Client: The target is a Streptomyces resolvase/invertase-type recombinase catalytic domain-containing protein.

Target sequence: MKFTAANGSAPRVAMYLRCYPGDIWQLATHQDALADYARQLGVPEPIVFMDNGFSSRVPRPALGSLVSSVESGVYDVVLVVGLFAFSLDGCSACEVVQRLQGAGCKVVEIPSPHSPQPADTRAA

Starting minibinder: SKSFPEALPEAYPKNKLSEEEIFELFKEYKETEEGKKYYGDFDDDDLRDVAEFSYKFFSWYFGQ

In silico complex, binder last:
């Protein structure tokens, strides 16, 4: 795992999630998955950026704030469950990733809790 | 009582719900008293957006 700041200090970590109104399970599950993965990585608890009730057809205020903060040098790492969290339109999601990476921020898509871990090929 | 979106995590894997099926369920939910509270201002394109997000989230969560 390689998320240490250049001077060896703890990285500055954000998470981005989306949900819709009334979906308490999805909100909790989404946020808990990101927080749990941050703990597994040994990084500080991420700052939460969340858009609730915004379709992909309108501006998502927390996403905008996240991108602005990253472009201002505030965060080193952004955690998401998938790039679809940024936008359901693949080109738009790609543009967000390019802006974050262009500012020197790493974008991490966390693994599914039910998916095998193919990057580690050894059996336990 | 449990809201409709909170029932989807059990229904999705049990029934292998497609994105289109999830969209239809949200359309039905929007017509209920509870659904109008949350999605009354969502048109069909907005509900397709909700359904697509939910489908991708479930696909990620259940490893599909």
């Amino acid at each position: 795992m390689k998320f240490t700041a250049a001077n060896g200090s703890a990285p500055r970590v954000a998470m981005y999630l989306r949900c819709y109104p009334g979906d308490i399970w999805q909100l909790a599950t989404h946020q808990d998955a990101l927080a749990d993965y941050a703990r597994q990585l040994g990084v500080p608890e991420p700052i939460v950026f969340m858009d609730n009730g915004f379709s992909s057809r309108v501006p998502r205020p927390a996403l905008g704030s996240l991108v602005s903060s990253v472009e201002s040098g505030v965060y080193d790492v952004v955690l998401v469950v998938g790039l679809f969290a940024f936008s359901l339109d693949g080109c738009s999601a790609c543009e967000v990733v390019q802006r974050l990476q262009g500012a020197g921020c790493k974008v991490v898509e966390i693994p599914s809790p039910h998916s095998p871990q193919p990057a580690d090929t050894r059996a336990a | 009582s449990k809201s409709f979106p909170e029932a989807l995590p059990e229904a999705y894997p049990k029934n292998k719900l497609s994105e289109e099926e999830i969209f239809e369920l949200f359309k039905e939910y929007k017509e209920t008293e509870e659904g109008k509270k949350y999605y009354g201002d969502f048109d069909d394109d907005d509900l397709r957006d909700v359904a697509e997000f939910s489908y991708k989230f479930f696909s990620w969560y259940f490893g599909q």

Consultant: Every structure here is predicted, and every effect comes from comparing computed interfaces rather than from measurement.

Client: What does the first trial, G63A in the binder, do?

Consultant: It is predicted to leave binding about the same. In the binder's C-terminal loop, glycine only grazes the target's S112 and H114, while alanine rests against H114. That small contact brings no clear benefit, so the starting sequence remains the working design.

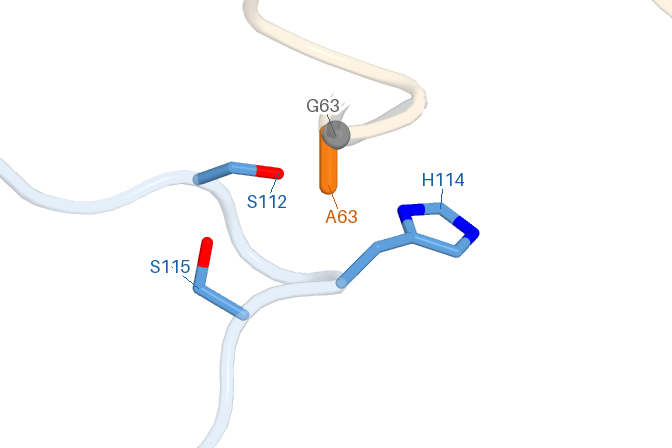
G63A with target S112, H114 and S115, showing the old side chain in gray, the new one in orange and target residues in blue. Here and below, any dashes link polar atoms that lie close in one sampled model; the text counts only contacts that most of the models share.

Client: How about Y39F with F62M?

Consultant: The pair is predicted to impair binding severely. Y39, in binder helix 3, lies against target Y20 and P21 and hydrogen-bonds to the P21 backbone. Phenylalanine touches target P21 and I24 but lacks the hydroxyl for that bond. Binder position 62, in helix 4, hardly reaches the target either way, so the lost bond is the likelier cause, though neither edit is tested alone.

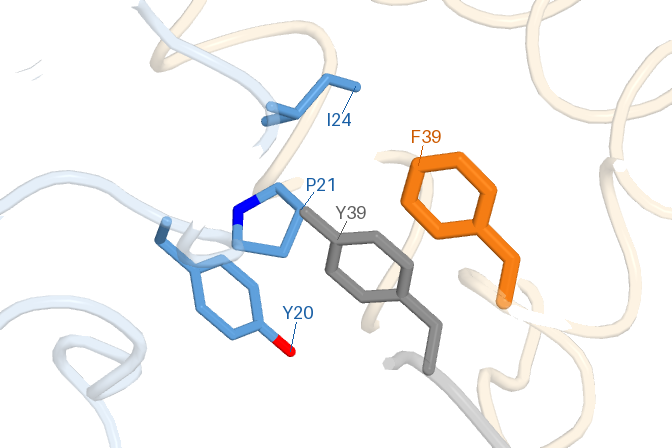
Y39F with target Y20, P21 and I24.

Client: And F42Y together with Y61F?

Consultant: This is expected to be a stronger binder, and it becomes the working design. The binder's loop residue F42 rests on target Y20, whereas tyrosine only brushes Y20, P21 and G53. In helix 4, F61 keeps the old ring's contacts with target W25, T29 and P113 and the backbone bond to S112, but lets go of H114. Elsewhere, binder F53 gains target Q26, and binder F57 gains target F84. The helix may sit more snugly, but the credit cannot be divided.

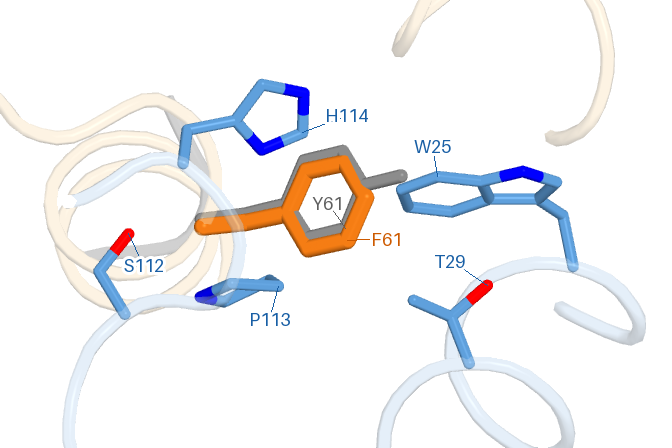
Y61F with target W25, T29, S112, P113 and H114.

Client: What comes of Y38L and D49I?

Consultant: They are predicted to impair binding greatly, and the binder can no longer be placed reliably. In the working design, Y38 in helix 3 covers target P21 and G22, while D49 in helix 4 hydrogen-bonds to target Y20 and S56. Isoleucine's side chain cannot make those bonds, which is a plausible cause.

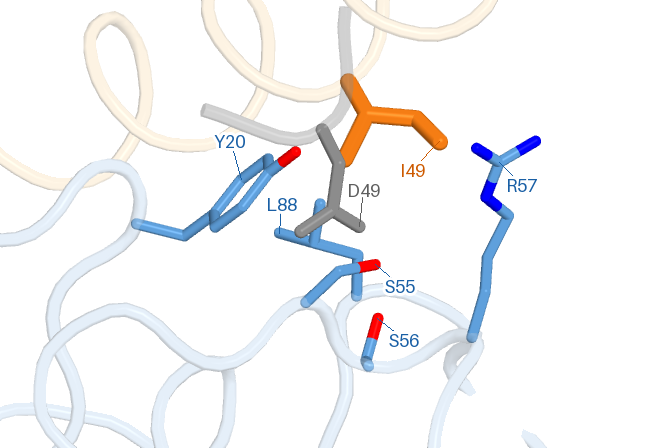
D49I with target Y20, S55, S56, R57 and L88.

Client: What about D49V alone?

Consultant: A much weaker binder is expected. Valine touches target Y20 and R57, but the aspartate's hydrogen bonds are gone. The binder shifts, with its P9 leaving target W25 and its Y38 leaving target P21 and G22. This single edit suggests that the target's polar patch needs a hydrogen-bond acceptor at binder position 49.

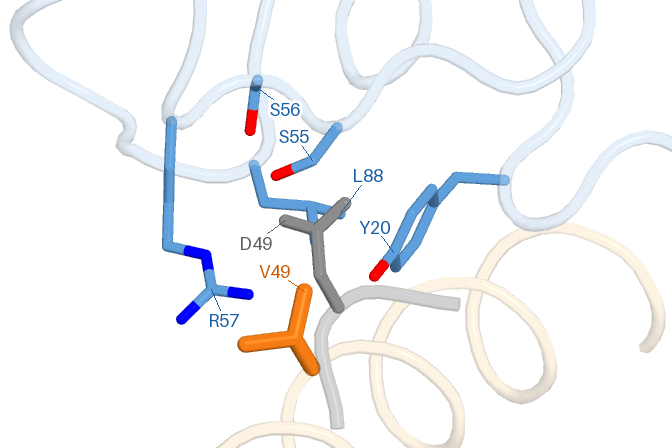
D49V with target Y20, S55, S56, R57 and L88.

Client: How do D49L and F53L fare?

Consultant: Together they are predicted to impair binding sharply. Binder L49 meets target R57 and L88 without replacing the hydrogen bonds. One turn along helix 4, F53 spreads across target R18, Y20, Q26, F84, A85 and L88, while the smaller leucine reaches only Y20 and F84. Either loss could matter.

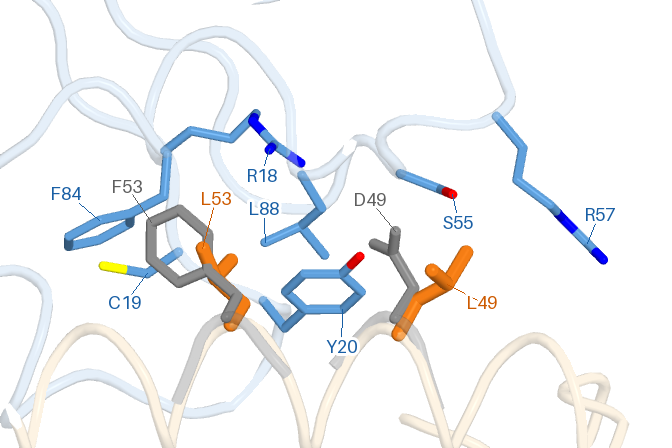
F53L and D49L with target R18, C19, Y20, S55, R57, F84 and L88.

Client: What happens with Y42H?

Consultant: It is expected to give a weaker binder. Tyrosine's light touch on target Y20, P21 and G53 disappears with histidine. Binder D49 also loses a hydrogen bond to target S56, and binder F53 loses target Q26, so this loop residue may help position others. Y42 stays.

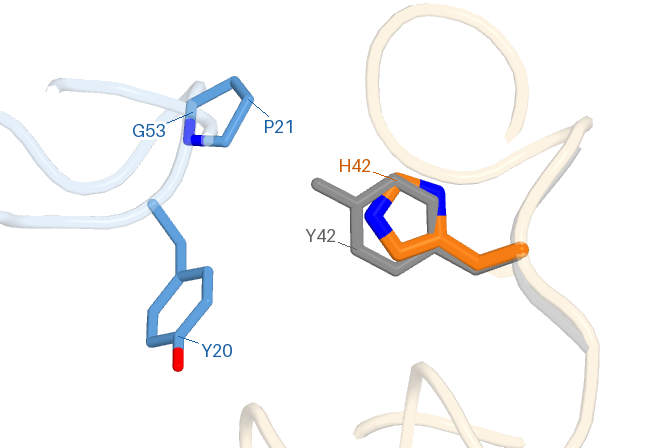
Y42H with target Y20, P21 and G53.

Client: And V50P?

Consultant: That edit is predicted to impair binding drastically, leaving no trustworthy model of the complex. Binder V50 sits within helix 4, against target Y20. Proline lacks the backbone hydrogen that a helix needs, so it probably distorts the segment carrying most of the interface.

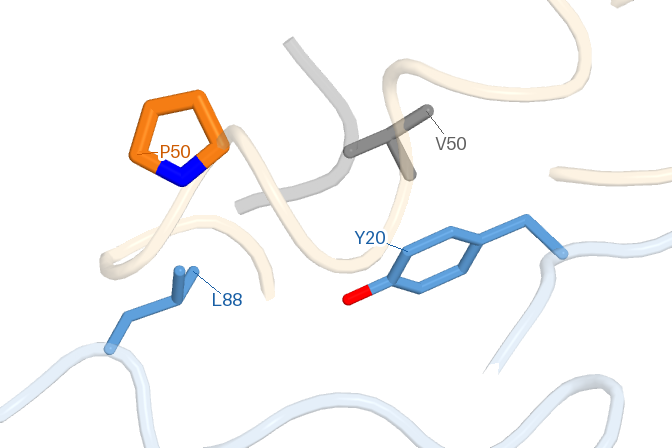
V50P laid onto the earlier design's pose, with target Y20 and L88.

Client: What do D46I and W60V do?

Consultant: They are expected to make a far weaker binder, with no dependable placement on the target. Early in helix 4, D46 forms a salt bridge with target R57. Near the other end, W60 nestles among target A33, V81 and I110 through P113, hydrogen-bonding to the backbone of V81 and I110. Isoleucine has no charge, and valine has neither the indole's bulk nor its donor, so both ends may lose their hold.

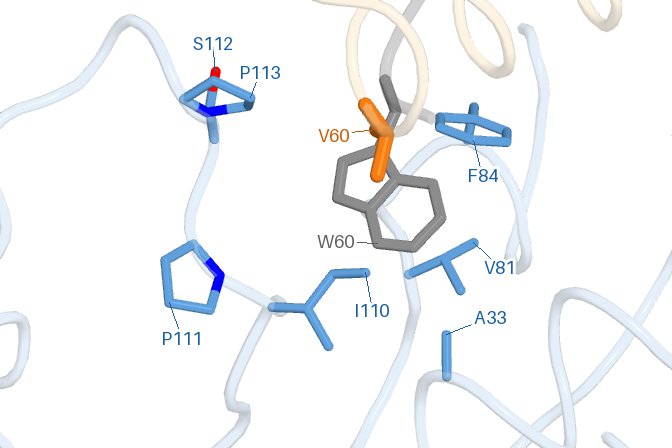
W60V with target A33, V81, F84, I110, P111, S112 and P113.

Client: How about F53Q with F57Y?

Consultant: These are predicted to impair binding heavily, and the new contacts are too uncertain to describe. In the working design, the two rings lie side by side on helix 4, with F53 on the target surface around Y20, F84 and L88, and F57 on target W25, Q26, T29, H30, V81 and F84. Both edits add polar groups, which may be costly to bury there.

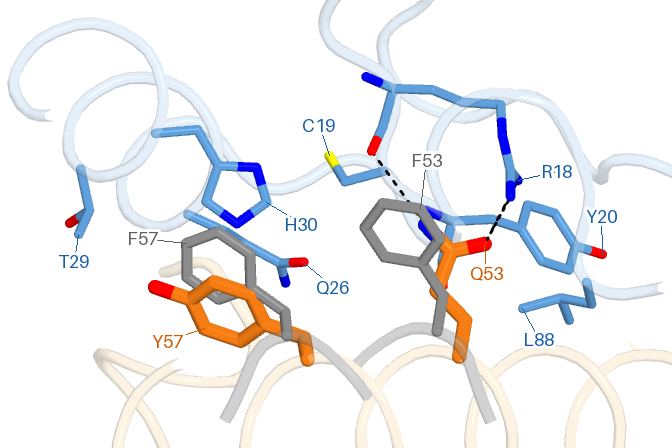
F53Q and F57Y with target R18, C19, Y20, Q26, T29, H30 and L88.

Client: What is the result of P5H and D49M?

Consultant: The expectation is a much weaker binder. Position 5, in binder helix 1, trades target G22 and D23 for W25. Methionine lies across target Y20, S55, S56, R57 and L88 but makes none of the aspartate's hydrogen bonds, and binder Y39 loses its bond to target P21. As with the other replacements of D49, nonpolar contact seems a poor substitute.

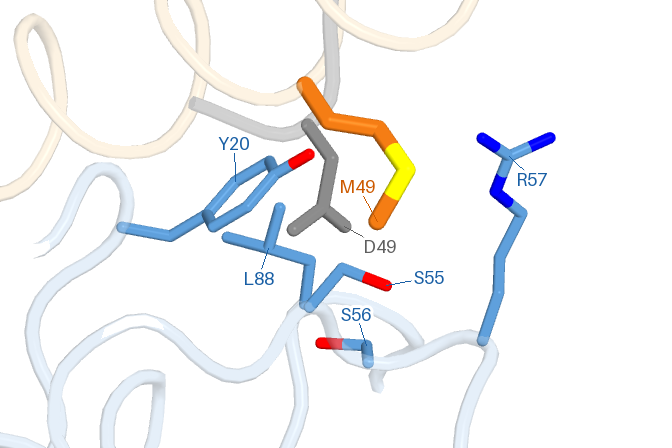
D49M with target Y20, S55, S56, R57 and L88.

Client: And D46Q with K56M?

Consultant: This pair is predicted to impair binding substantially. In helix 4, glutamine gives up the salt bridge to target R57, and methionine keeps lysine's contact with target F84 but not L88. Binder D43 also loses R57, while binder D49 pairs with that arginine and drops its bond to target Y20. Removing a charge may rearrange the polar network, though K56M could contribute.

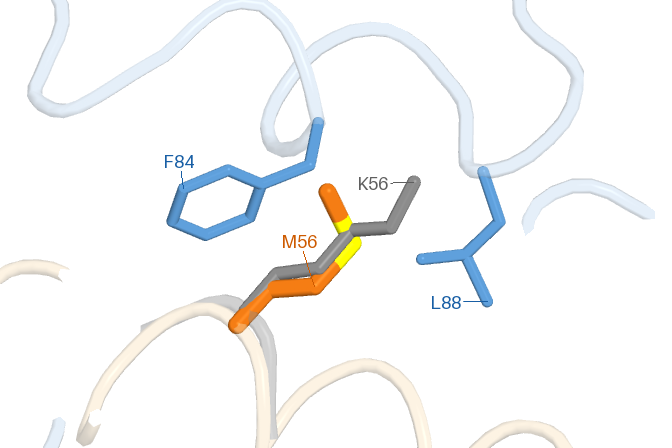
K56M with target F84 and L88.

Client: Where do F53I and F58L lead?

Consultant: To what is expected to be a far weaker binder, whose position on the target is unresolved. Helix 4 loses both the broadly contacting F53 ring and the F58 ring that leans on target W25. Smaller, branched side chains probably cannot cover the same surfaces.

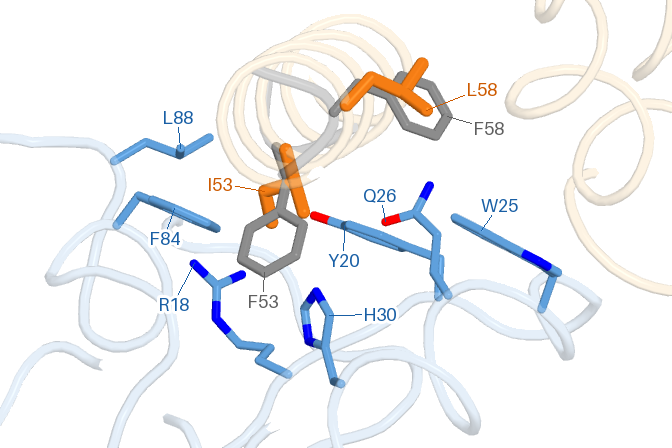
F53I and F58L with target R18, Y20, W25, Q26, H30, F84 and L88.

Client: What about K56F and F61H?

Consultant: They are predicted to impair binding greatly. Binder position 56 still touches target F84 and L88. Histidine at 61, however, abandons target W25, T29, S112 and P113 for H114, and binder Y39 loses its bond to target P21. The lost packing at 61 looks the likelier cause, but this trial does not isolate it.

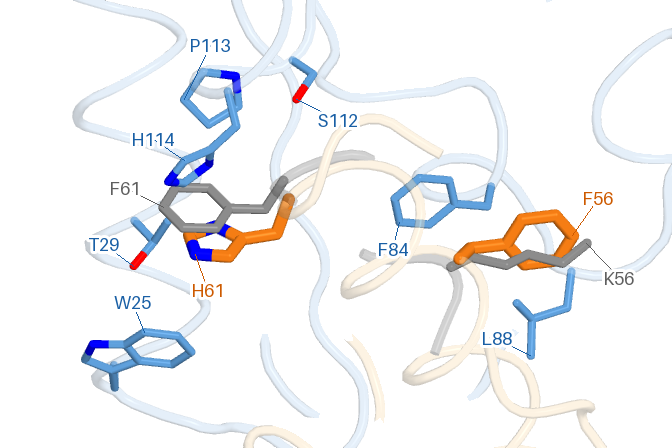
F61H and K56F with target W25, T29, F84, L88, S112, P113 and H114.

Client: What does N15Y do?

Consultant: It is predicted to improve binding, and it joins the working design. Neither asparagine nor tyrosine at this helix 1 position keeps any lasting contact with the target, so the contacts do not explain the gain.

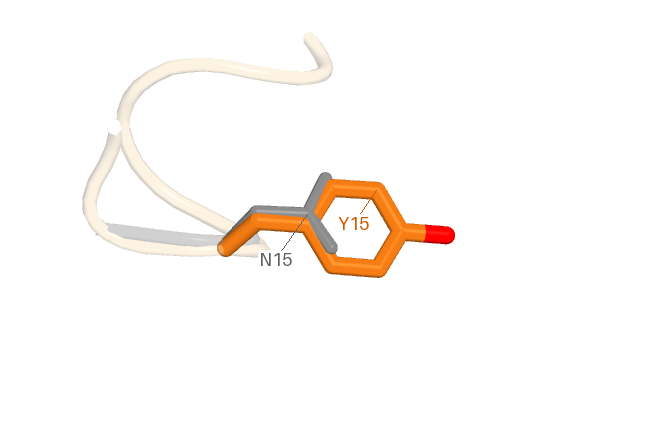
N15Y, with no target residue near enough to be drawn.

Client: How do S54Y and F58Q fare?

Consultant: A weaker binder is expected, so neither is kept. In helix 4, serine at 54 skims target Q26, and the much larger tyrosine still only skims D23 and Q26. Glutamine at 58 loses the ring's contact with target W25, and binder D49 loses its bond to target Y20. The added bulk apparently does not make up for these losses.

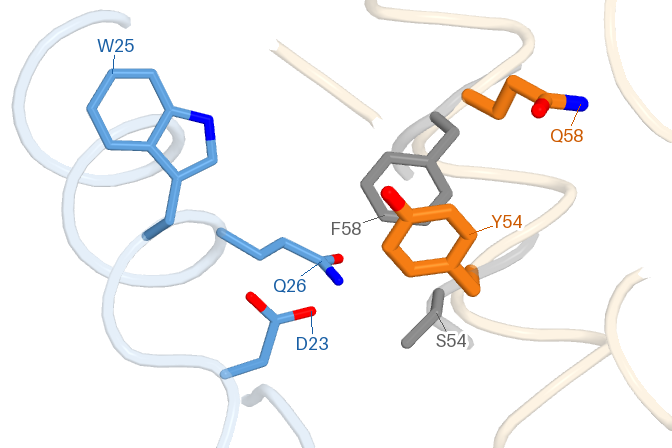
S54Y and F58Q with target D23, W25 and Q26.

Client: And Y38M?

Consultant: It is predicted to impair binding. Methionine in helix 3 covers target P21 and G22 just as tyrosine does, and binder F53 even gains target A85. The contacts offer no clear reason for the decline.

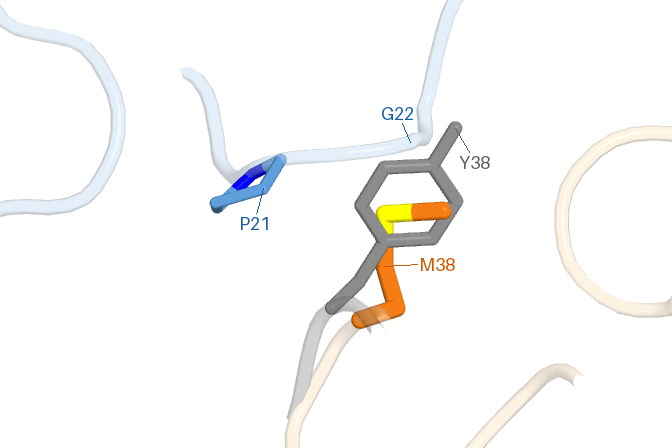
Y38M with target P21 and G22.

Client: What happens when P5H is paired with Y38L?

Consultant: The combination is predicted to improve binding, and both edits enter the working design. Binder P5 touches only target D23 at this stage, whereas histidine lies against G22 and D23 and hydrogen-bonds to the G22 backbone, which proline's side chain cannot do. Leucine at 38 retains target P21 and G22. Binder D45 gains a salt bridge to target R57, while binder Y39 slips off target Y20. The new bonds may help, though neither edit is isolated. Each also appears in an earlier, unfavorable trial alongside a D49 replacement, which points to the missing aspartate as the problem there.

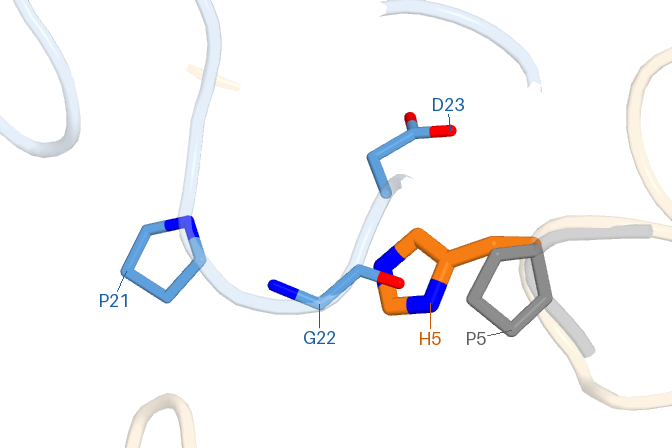
P5H with target P21, G22 and D23.

Client: Which design comes out best overall?

Consultant: The one carrying P5H, N15Y, Y38L, F42Y and Y61F. It is expected to be a much stronger binder than the start, and its interface is predicted with confidence.

Final sequence: SKSFHEALPEAYPKYKLSEEEIFELFKEYKETEEGKKLYGDYDDDDLRDVAEFSYKFFSWFFGQ

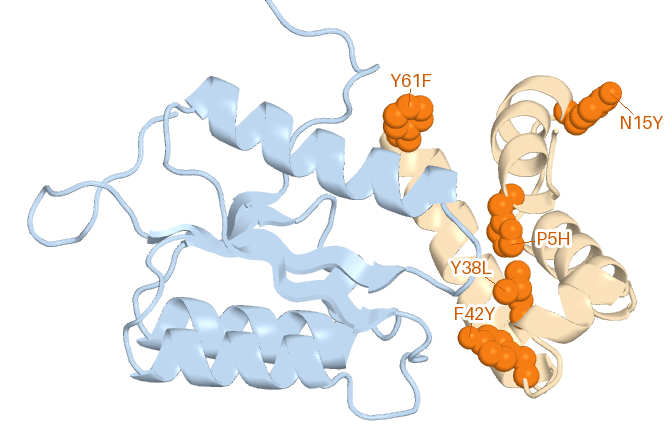
The whole final complex, with the target in pale blue, the binder in pale orange and side chains that differ from the start as orange spheres.

Client: So what does this target want from a binder?

Consultant: The predictions favor an unbroken helix 4 with an acidic beginning and an aromatic face. Binder D43, just before the helix, joins D45 and D46 around target R57. Binder D49 hydrogen-bonds to target Y20 and S56 and, in the final design, forms a salt bridge with R18. Further along, the binder's F53, F57, F58 and F61 cover the target surface around Y20, W25, T29 and F84, while its W60 fits beside target V81 and I110 through P113. The evidence for these rings comes from paired edits, so their individual worth is less certain.

Around target P21 to D23, the favored binder has histidine at 5 together with leucine at 38, and keeps tyrosine at 39, giving hydrogen bonds to the target's backbone. Tyrosine is also preferred over histidine at binder position 42 and over asparagine at 15, despite little or no contact.

The predictions argue against hydrophobic replacements for D49, proline within helix 4, removing the charge at 46, and trading that helix's interface rings for smaller or more polar side chains.